Side-chain changes in a nanobody against a fungal helicase

The target is an ATP-dependent DNA helicase from Pleosporaceae, possibly just one domain of it: MSCEGRKAMSLEDQPIERIGSAPWSFHLSSHDVSKMLKGFTPGEMEQRWMCKTDADGPGSQGDIVVHFCRSWTGDEYYRIRAKREDNGAQVIEIKWNKGNKDYPTDEEEAKRTVVNFSRGLLGCQLEDAPEELKKPAY

The starting nanobody, numbered sequentially along its chain: EVKLVESGGGLVQPGGSLRLSCAASGSIGRLYFMGWYRQTPGKQRDLVADIDIKMVTEYGDSVKGRFTISRDNTKNTVYLQMNSLKPEDTAVYYCYGAHFLSPAYWGQGTQVTVSS

This is the structural model for those sequences.
């Protein structure tokens, strides 16, 4: 599932070697799930990120799939998948665009970035995410 | 505070070229995004081109294929090569820089005029 807009690219539109993927396990509170389901649409043109969450579409398969995309193109750079629970959800996976081989994004950077997005754009608390990932990504 | 200093604007004939530069100075982290917006009187600012610290670029539809953005991360400087200029490109061009999730910093603008 791509972000909306014109011909936005999903992670799967990248060559397979440029797609990062890793298990990632921590709990999301019901509050954080609500914030993720709401997503984020920029209010100002210079805001370059947006977030859309798929929880009802066929690509979600009953999971919560959170897409972090560039706002102008809709292109997807980061994705997490979480399994719903009676009280919140359990993150199980992160995928990301590794980018240019001269300036690659590794797993730790991708995780830190998603934590920064979730807290800074979505208003999530992420109580159970590792504290070292809560430092500013950049 | 971050300060952004533009240079390179001016008057040019249709079909001509200009190169804009913008250097960031001051107290700072790295600017994740740098780029250019332009504004004509009575209109909102439009994105011209944007480049991130990973060298990913985005362009406004009206300038694709004619303008090229680049940056030098060691100098915190962004460049805009403007080729095949048209009268419609006449505007004040603003340099822009932003940290990853923070509000943008803006330059004071430089006039580009494309006129016969």
């Amino acid at each position: 599932m791509s972000c909306e807009g014109r011909k936005a690219m999903s992670l799967e539109d990248q060559p397979i070697e440029r797609i990062g993927s890793a298990p990632w396990s921590f709990h999301l509170s019901s509050h954080d799930v609500s914030k993720m389901l709401k997503g984020f649409t920029p209010g100002e043109m210079e805001q370059r990120w947006m977030c859309k969450t798929d929880a009802d579409g066929p690509g979600s398969q009953g999971d919560i799939v959170v897409h972090f995309c560039r706002s102008w193109t809709g292109d997807e750079y980061y994705r997490i998948r979480a399994k719903r629970e009676d009280n919140g959800a359990q993150v199980i996976e992160i995928k990301w665009n590794k980018g240019n081989k001269d300036y690659p994004t590794d797993e730790e950077e991708a995780k830190r970035t998603v934590v920064n997005f979730s807290r800074g754009l979505l208003g999530c608390q992420l109580e159970d995410a590792p504290e070292e990932l809560k430092k500013p990504a950049y | 505070e971050v300060k952004l200093v533009e240079s390179g604007g001016g008057l040019v004939q249709p079909g001509g070229s200009l190169r804009l530069s913008c250097a960031a100075s001051g107290s700072i982290g790295r600017l994740y995004f740098m780029g250019w917006y332009r504004q004509t009187p009575g209109k909102q600012r439009d994105l011209v081109a944007d480049i991130d610290i990973k060298m990913v670029t985005e362009y406004g539809d009206s300038v694709k294929g004619r303008f090229t953005i680049s940056r030098d991360n060691t100098k915190n400087t962004v460049y805009l090569q403007m080729n095949s200029l048209k009268p419609e490109d006449t505007a004040v061009y603003y340099c822009y820089g932003a940290h990853f999730l923070s509000p943008a910093y803006w330059g004071q603008g430089t006039q580009v005029t494309v006129s016969s």

Every structure and binding effect described here is computed, not measured.

Round 1. What does Y32M, in the binder's CDR1, do to the starting design?

Result: Predicted binding is much weaker. Methionine still rests against target Y138, as tyrosine did, so the local contact does not explain the drop. Elsewhere, binder K54 loses its hydrogen bond to target T105, and binder F100 leaves target W49. The starting sequence remains the working design.

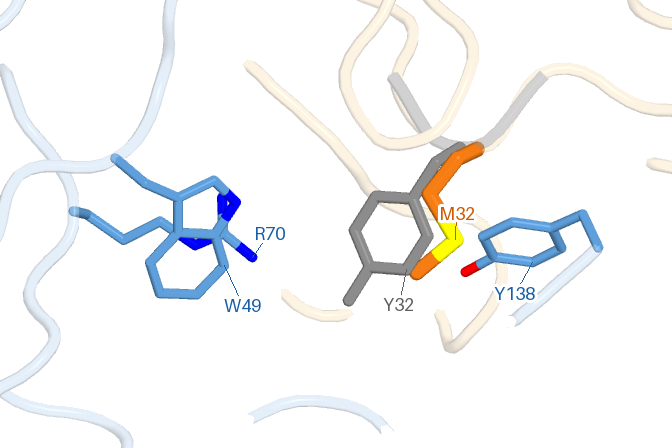
Y32M near target W49, R70 and Y138, with the old side chain gray, the new one orange and target residues blue. Throughout, dashed lines are the polar contacts of just the one model drawn; only those that persist from model to model count as bonds in the text.

Round 2. How does K54L, in CDR2, fare?

Result: The change is predicted to be very harmful and is dropped. Lysine lies against target Y103, hydrogen-bonds to T105 and the backbone of Y103 and P104 in the same loop, and forms a salt bridge with E109. Leucine has neither the charge nor a side-chain donor, which probably explains why the model cannot place this binder reliably.

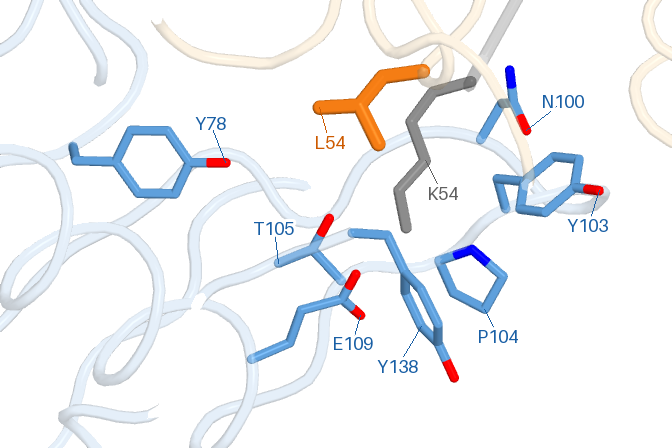
K54L with target Y103, P104, T105 and E109.

Round 3. What happens when F33Y adds a hydroxyl in CDR1?

Result: The binder is far less likely to bind, by the model. Phenylalanine sits against target R48, W49 and R70. Tyrosine hydrogen-bonds to W49 but packs only against R48, and the salt bridge from binder E58 to R48 disappears. The hydroxyl may disturb a close fit, and F33 stays.

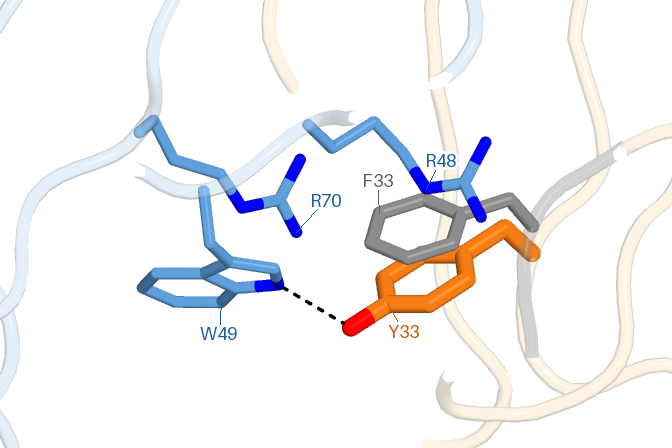
F33Y with target R48, W49 and R70.

Round 4. What comes of A98Q, in CDR3?

Result: Predicted binding is stronger, and A98Q enters the working design. Alanine makes no lasting contact, whereas glutamine lies along target R48 and hydrogen-bonds to it and to the backbone of E46. The backbones of binder F100 and A104 gain hydrogen bonds to target W49 and E46, respectively. A larger polar residue seems to settle CDR3 against this stretch, even though binder E58 loses its salt bridges to target R48 and R70.

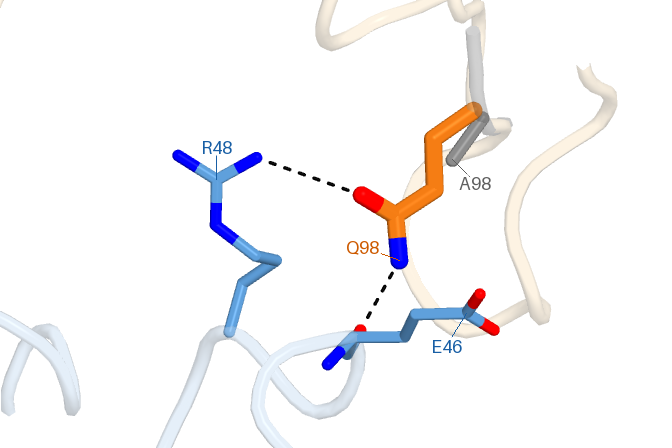
A98Q with target E46 and R48.

Round 5. How does the design respond to an acid in CDR1, Y32D?

Result: It is inferior by the score, so tyrosine is kept. In the working design, Y32 contacts target W49 and Y138, while aspartate only grazes Y138. A short, charged side chain is probably a poor partner for these aromatic rings. The backbone hydrogen bonds gained in round 4 also vanish.

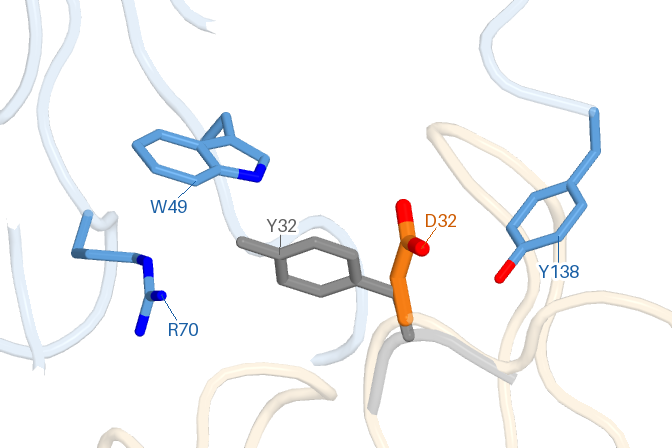
Y32D with target W49, R70 and Y138.

Round 6. What is the effect of D50Q, which removes a charge from CDR2?

Result: It is predicted to be harmful, and D50 stays. Both residues touch target W72, but aspartate's salt bridge with target R48 becomes a neutral hydrogen bond. Binder Y37 picks up a hydrogen bond to R48, yet the charge pairing appears to be worth more.

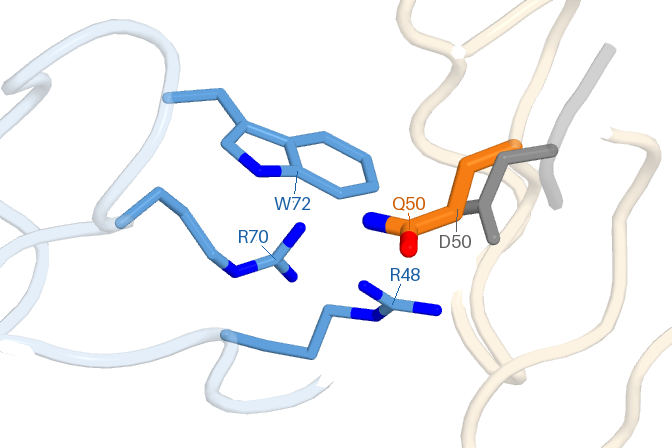
D50Q with target R48, R70 and W72.

Round 7. How does a larger ring in CDR1, F33W, perform?

Result: Predicted binding is far weaker, and the change is discarded. Tryptophan meets the same target residues as phenylalanine: R48, W49 and R70. However, binder K54 loses its hydrogen bond to target T105, and binder F100 its backbone bond to W49. Taken with F33Y, this suggests that extra bulk here unsettles other parts of the interface.

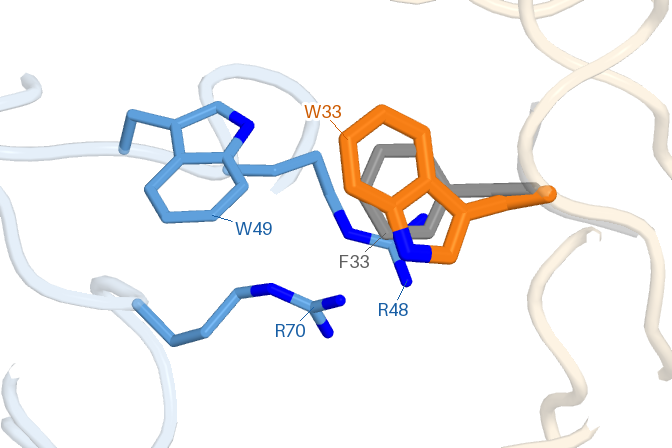
F33W with target R48, W49 and R70.

Round 8. What if Q98N shortens the amide side chain in CDR3?

Result: The change is predicted to be harmless but brings no gain, so Q98 remains. Asparagine only brushes target E46, giving up glutamine's hydrogen bonds to E46 and R48. Binder E58 regains its salt bridge with R48, and binder Y37 bonds to the backbone of target M45, which may compensate. Glutamine's particular bonds therefore seem replaceable.

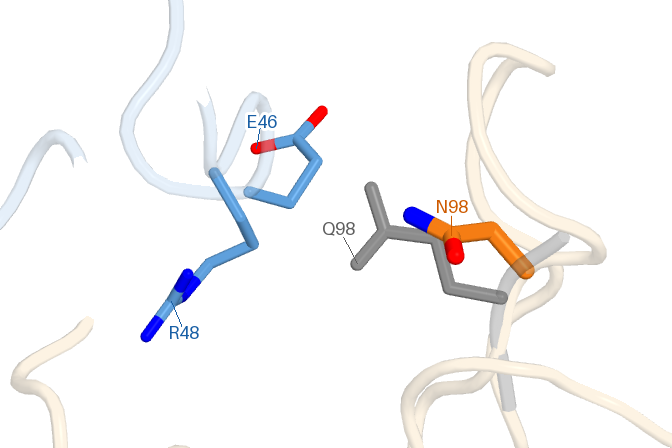
Q98N with target E46 and R48.

Round 9. Where does S102N, also in CDR3, leave the design?

Result: Predicted binding is about the same, and serine is retained. Serine is only in glancing contact with target E46, and asparagine has no consistent partner. Binder A104 loses its backbone hydrogen bond to E46 at no evident cost.

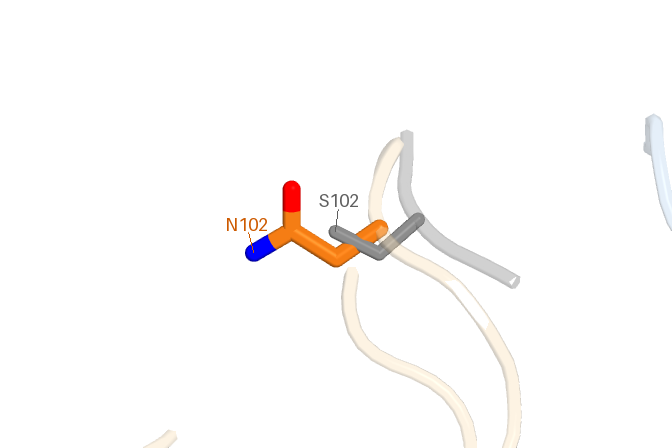
S102N, with no target residue close enough to be drawn.

Round 10. What does Y96F do by removing a hydroxyl at the base of CDR3?

Result: The binder is less likely to bind, by the model, and Y96 stays. Tyrosine lightly touches target R48 and W72, and phenylalanine just R48. Binder L101 also leaves target G120. Such small differences do not clearly account for the loss.

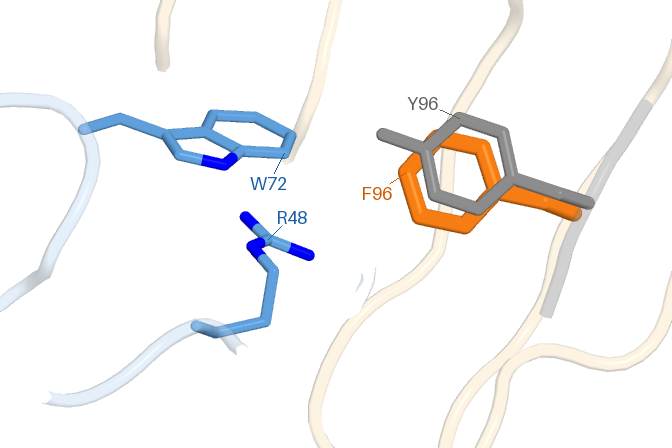
Y96F with target R48 and W72.

Round 11. What follows from D52L, in CDR2?

Result: It is far inferior by the score and is not kept. Aspartate forms a salt bridge with target R70. With leucine, the binder shifts: L52 meets target W49 and F117, while binder F33 leaves R48 and R70 for F117. The charge pair probably helps hold the nanobody in register.

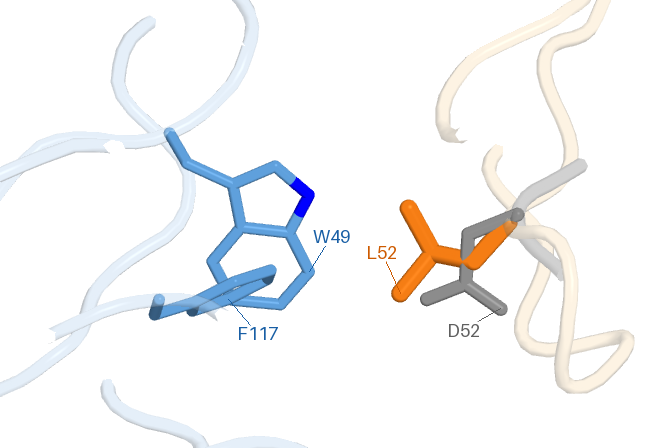
D52L with target W49 and F117, the old binder laid onto the new pose.

Round 12. How does Y32F, in CDR1, compare?

Result: The two are level by the score, and the working design keeps tyrosine. Phenylalanine contacts target W49 and Y138 just as tyrosine does, suggesting that the hydroxyl contributes little.

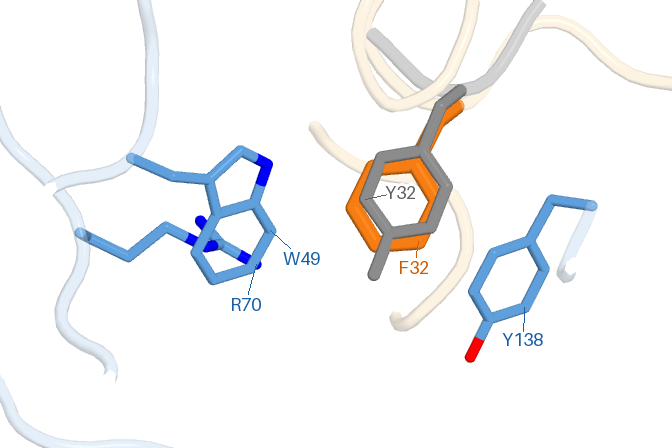
Y32F with target W49, R70 and Y138.

Round 13. What does A104R do by adding a positive charge to CDR3?

Result: It is predicted to be harmless, with no benefit, and is not carried forward. Arginine leans on target E46 as alanine does, but forms no salt bridge, and the backbone hydrogen bond to E46 is lost. Its charge also comes close to target R48, where repulsion may offset any attraction to E46.

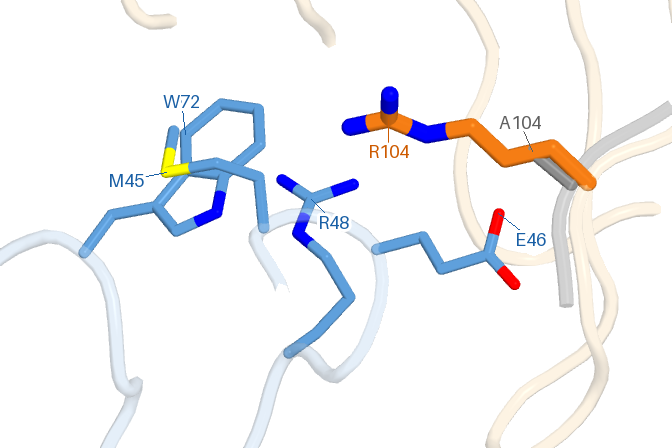
A104R with target M45, E46, R48 and W72.

Round 14. What happens when L101A trims a CDR3 side chain?

Result: Predicted binding is much weaker, so leucine stays. L101 covers F117 and G120 on a target helix, while alanine scarcely reaches nearby L121. Binder Q98 also loses its hydrogen bond to target R48. This nonpolar patch probably needs a side chain large enough to bury it.

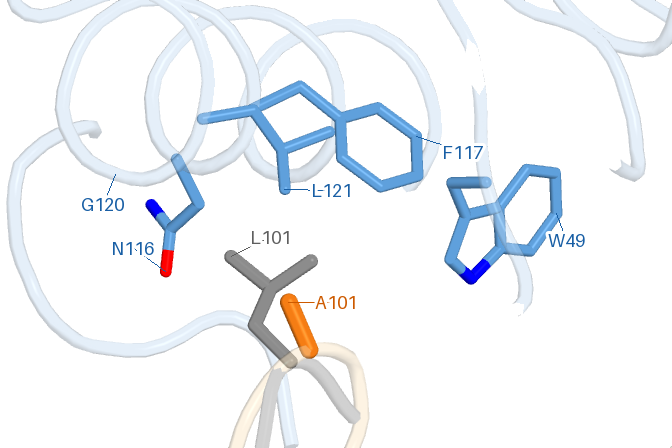
L101A with target W49, N116, F117, G120 and L121.

Round 15. What about F100L, next door in CDR3?

Result: The change is predicted to be helpful and joins A98Q in the working design. Leucine keeps the backbone hydrogen bond to target W49 and the packing against W49 and F117, but gives up phenylalanine's contacts with T113 and Y138. Binder K54 also loses its bond to the backbone of target Y103. The contacts alone do not explain the gain, though a smaller hydrophobic group may fit more easily.

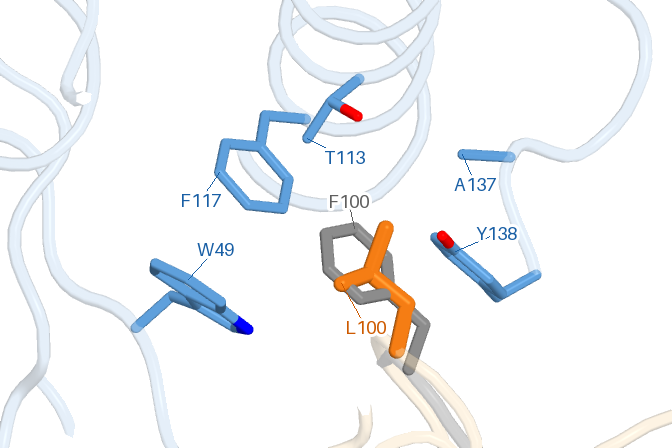
F100L with target W49, T113, F117, A137 and Y138.

Round 16. How does Y32L, in CDR1, work in this setting?

Result: Predicted binding is essentially unchanged, and Y32 is kept. Tyrosine now contacts only target Y138, while leucine reaches both Y138 and W49. An aromatic ring seems unnecessary here. Nonpolar character alone may not suffice, however, since methionine fared badly in the starting design.

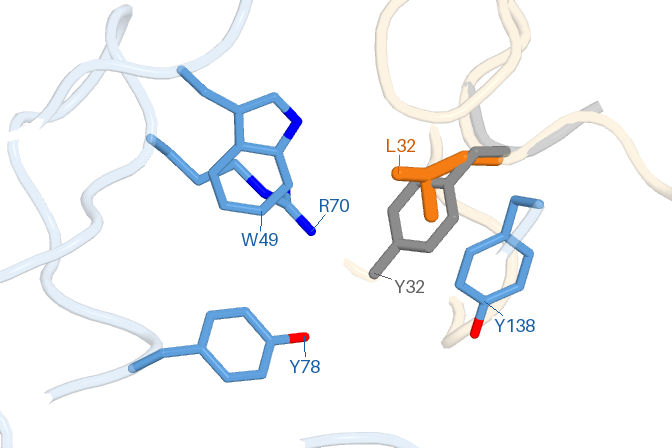
Y32L with target W49, R70, Y78 and Y138.

Round 17. What is the outcome of K54W, in CDR2?

Result: It is predicted to be very harmful and is set aside. Tryptophan packs against target Y77, G99 and Y103 and hydrogen-bonds to the backbone of Y103, while its own backbone bonds to target N100. Lysine's links to target P104, T105 and E109 are all lost. As with K54L, a hydrophobic residue appears unable to replace the charged amine.

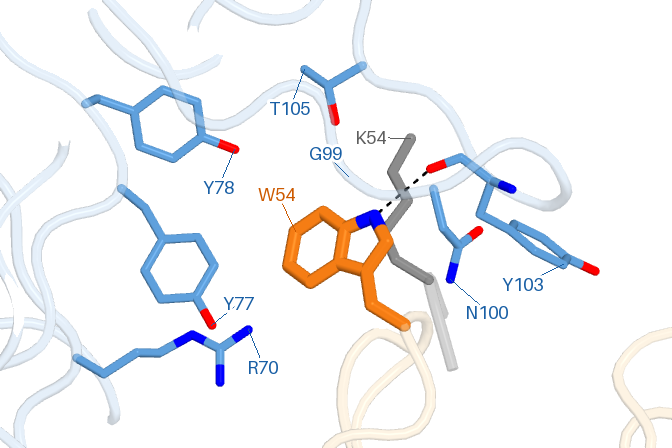
K54W with target Y77, G99, N100, Y103 and T105.

The best design overall carries A98Q/F100L. It is far superior to the start by the score, and its interface is modelled with confidence: EVKLVESGGGLVQPGGSLRLSCAASGSIGRLYFMGWYRQTPGKQRDLVADIDIKMVTEYGDSVKGRFTISRDNTKNTVYLQMNSLKPEDTAVYYCYGQHLLSPAYWGQGTQVTVSS

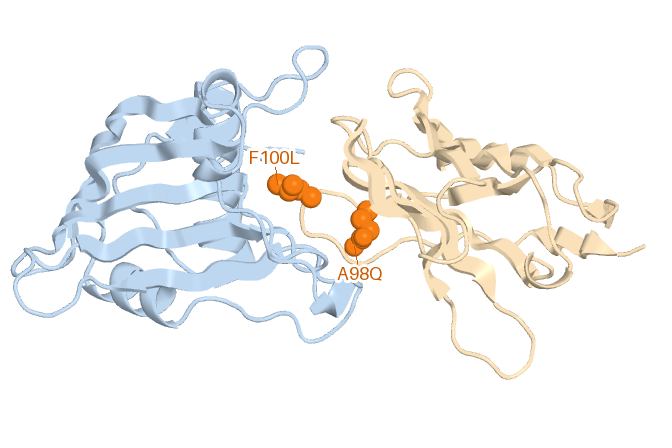
The whole final complex, with the target pale blue, the binder pale orange and the side chains that differ from the start as orange spheres.

So what does this target want from a binder? The predictions favor matched charges in CDR2: acids at binder positions 50 and 52 to meet target R48 and R70, and lysine at 54 to meet target E109 and the loop from Y103 to T105. They favor phenylalanine at binder position 33, against target R48, W49 and R70.

In CDR3, they favor leucines at 100 and 101 to cover target W49, F117 and G120, and an amide at 98, where glutamine reaches target E46 and R48 and asparagine does about as well. Tyrosine is preferred to phenylalanine at 96, for unclear reasons. Binder position 32, beside target Y138, accepts tyrosine, phenylalanine or leucine, and positions 102 and 104 tolerate the one change tried at each.

The changes to avoid, by these predictions, are removing the CDR2 charges, enlarging F33, shrinking L101 to alanine, and placing aspartate or methionine at 32. Extra contacts alone are a poor guide: K54W touches new target residues and is predicted to bind far more weakly, while F100L sheds contacts and is predicted to bind more strongly.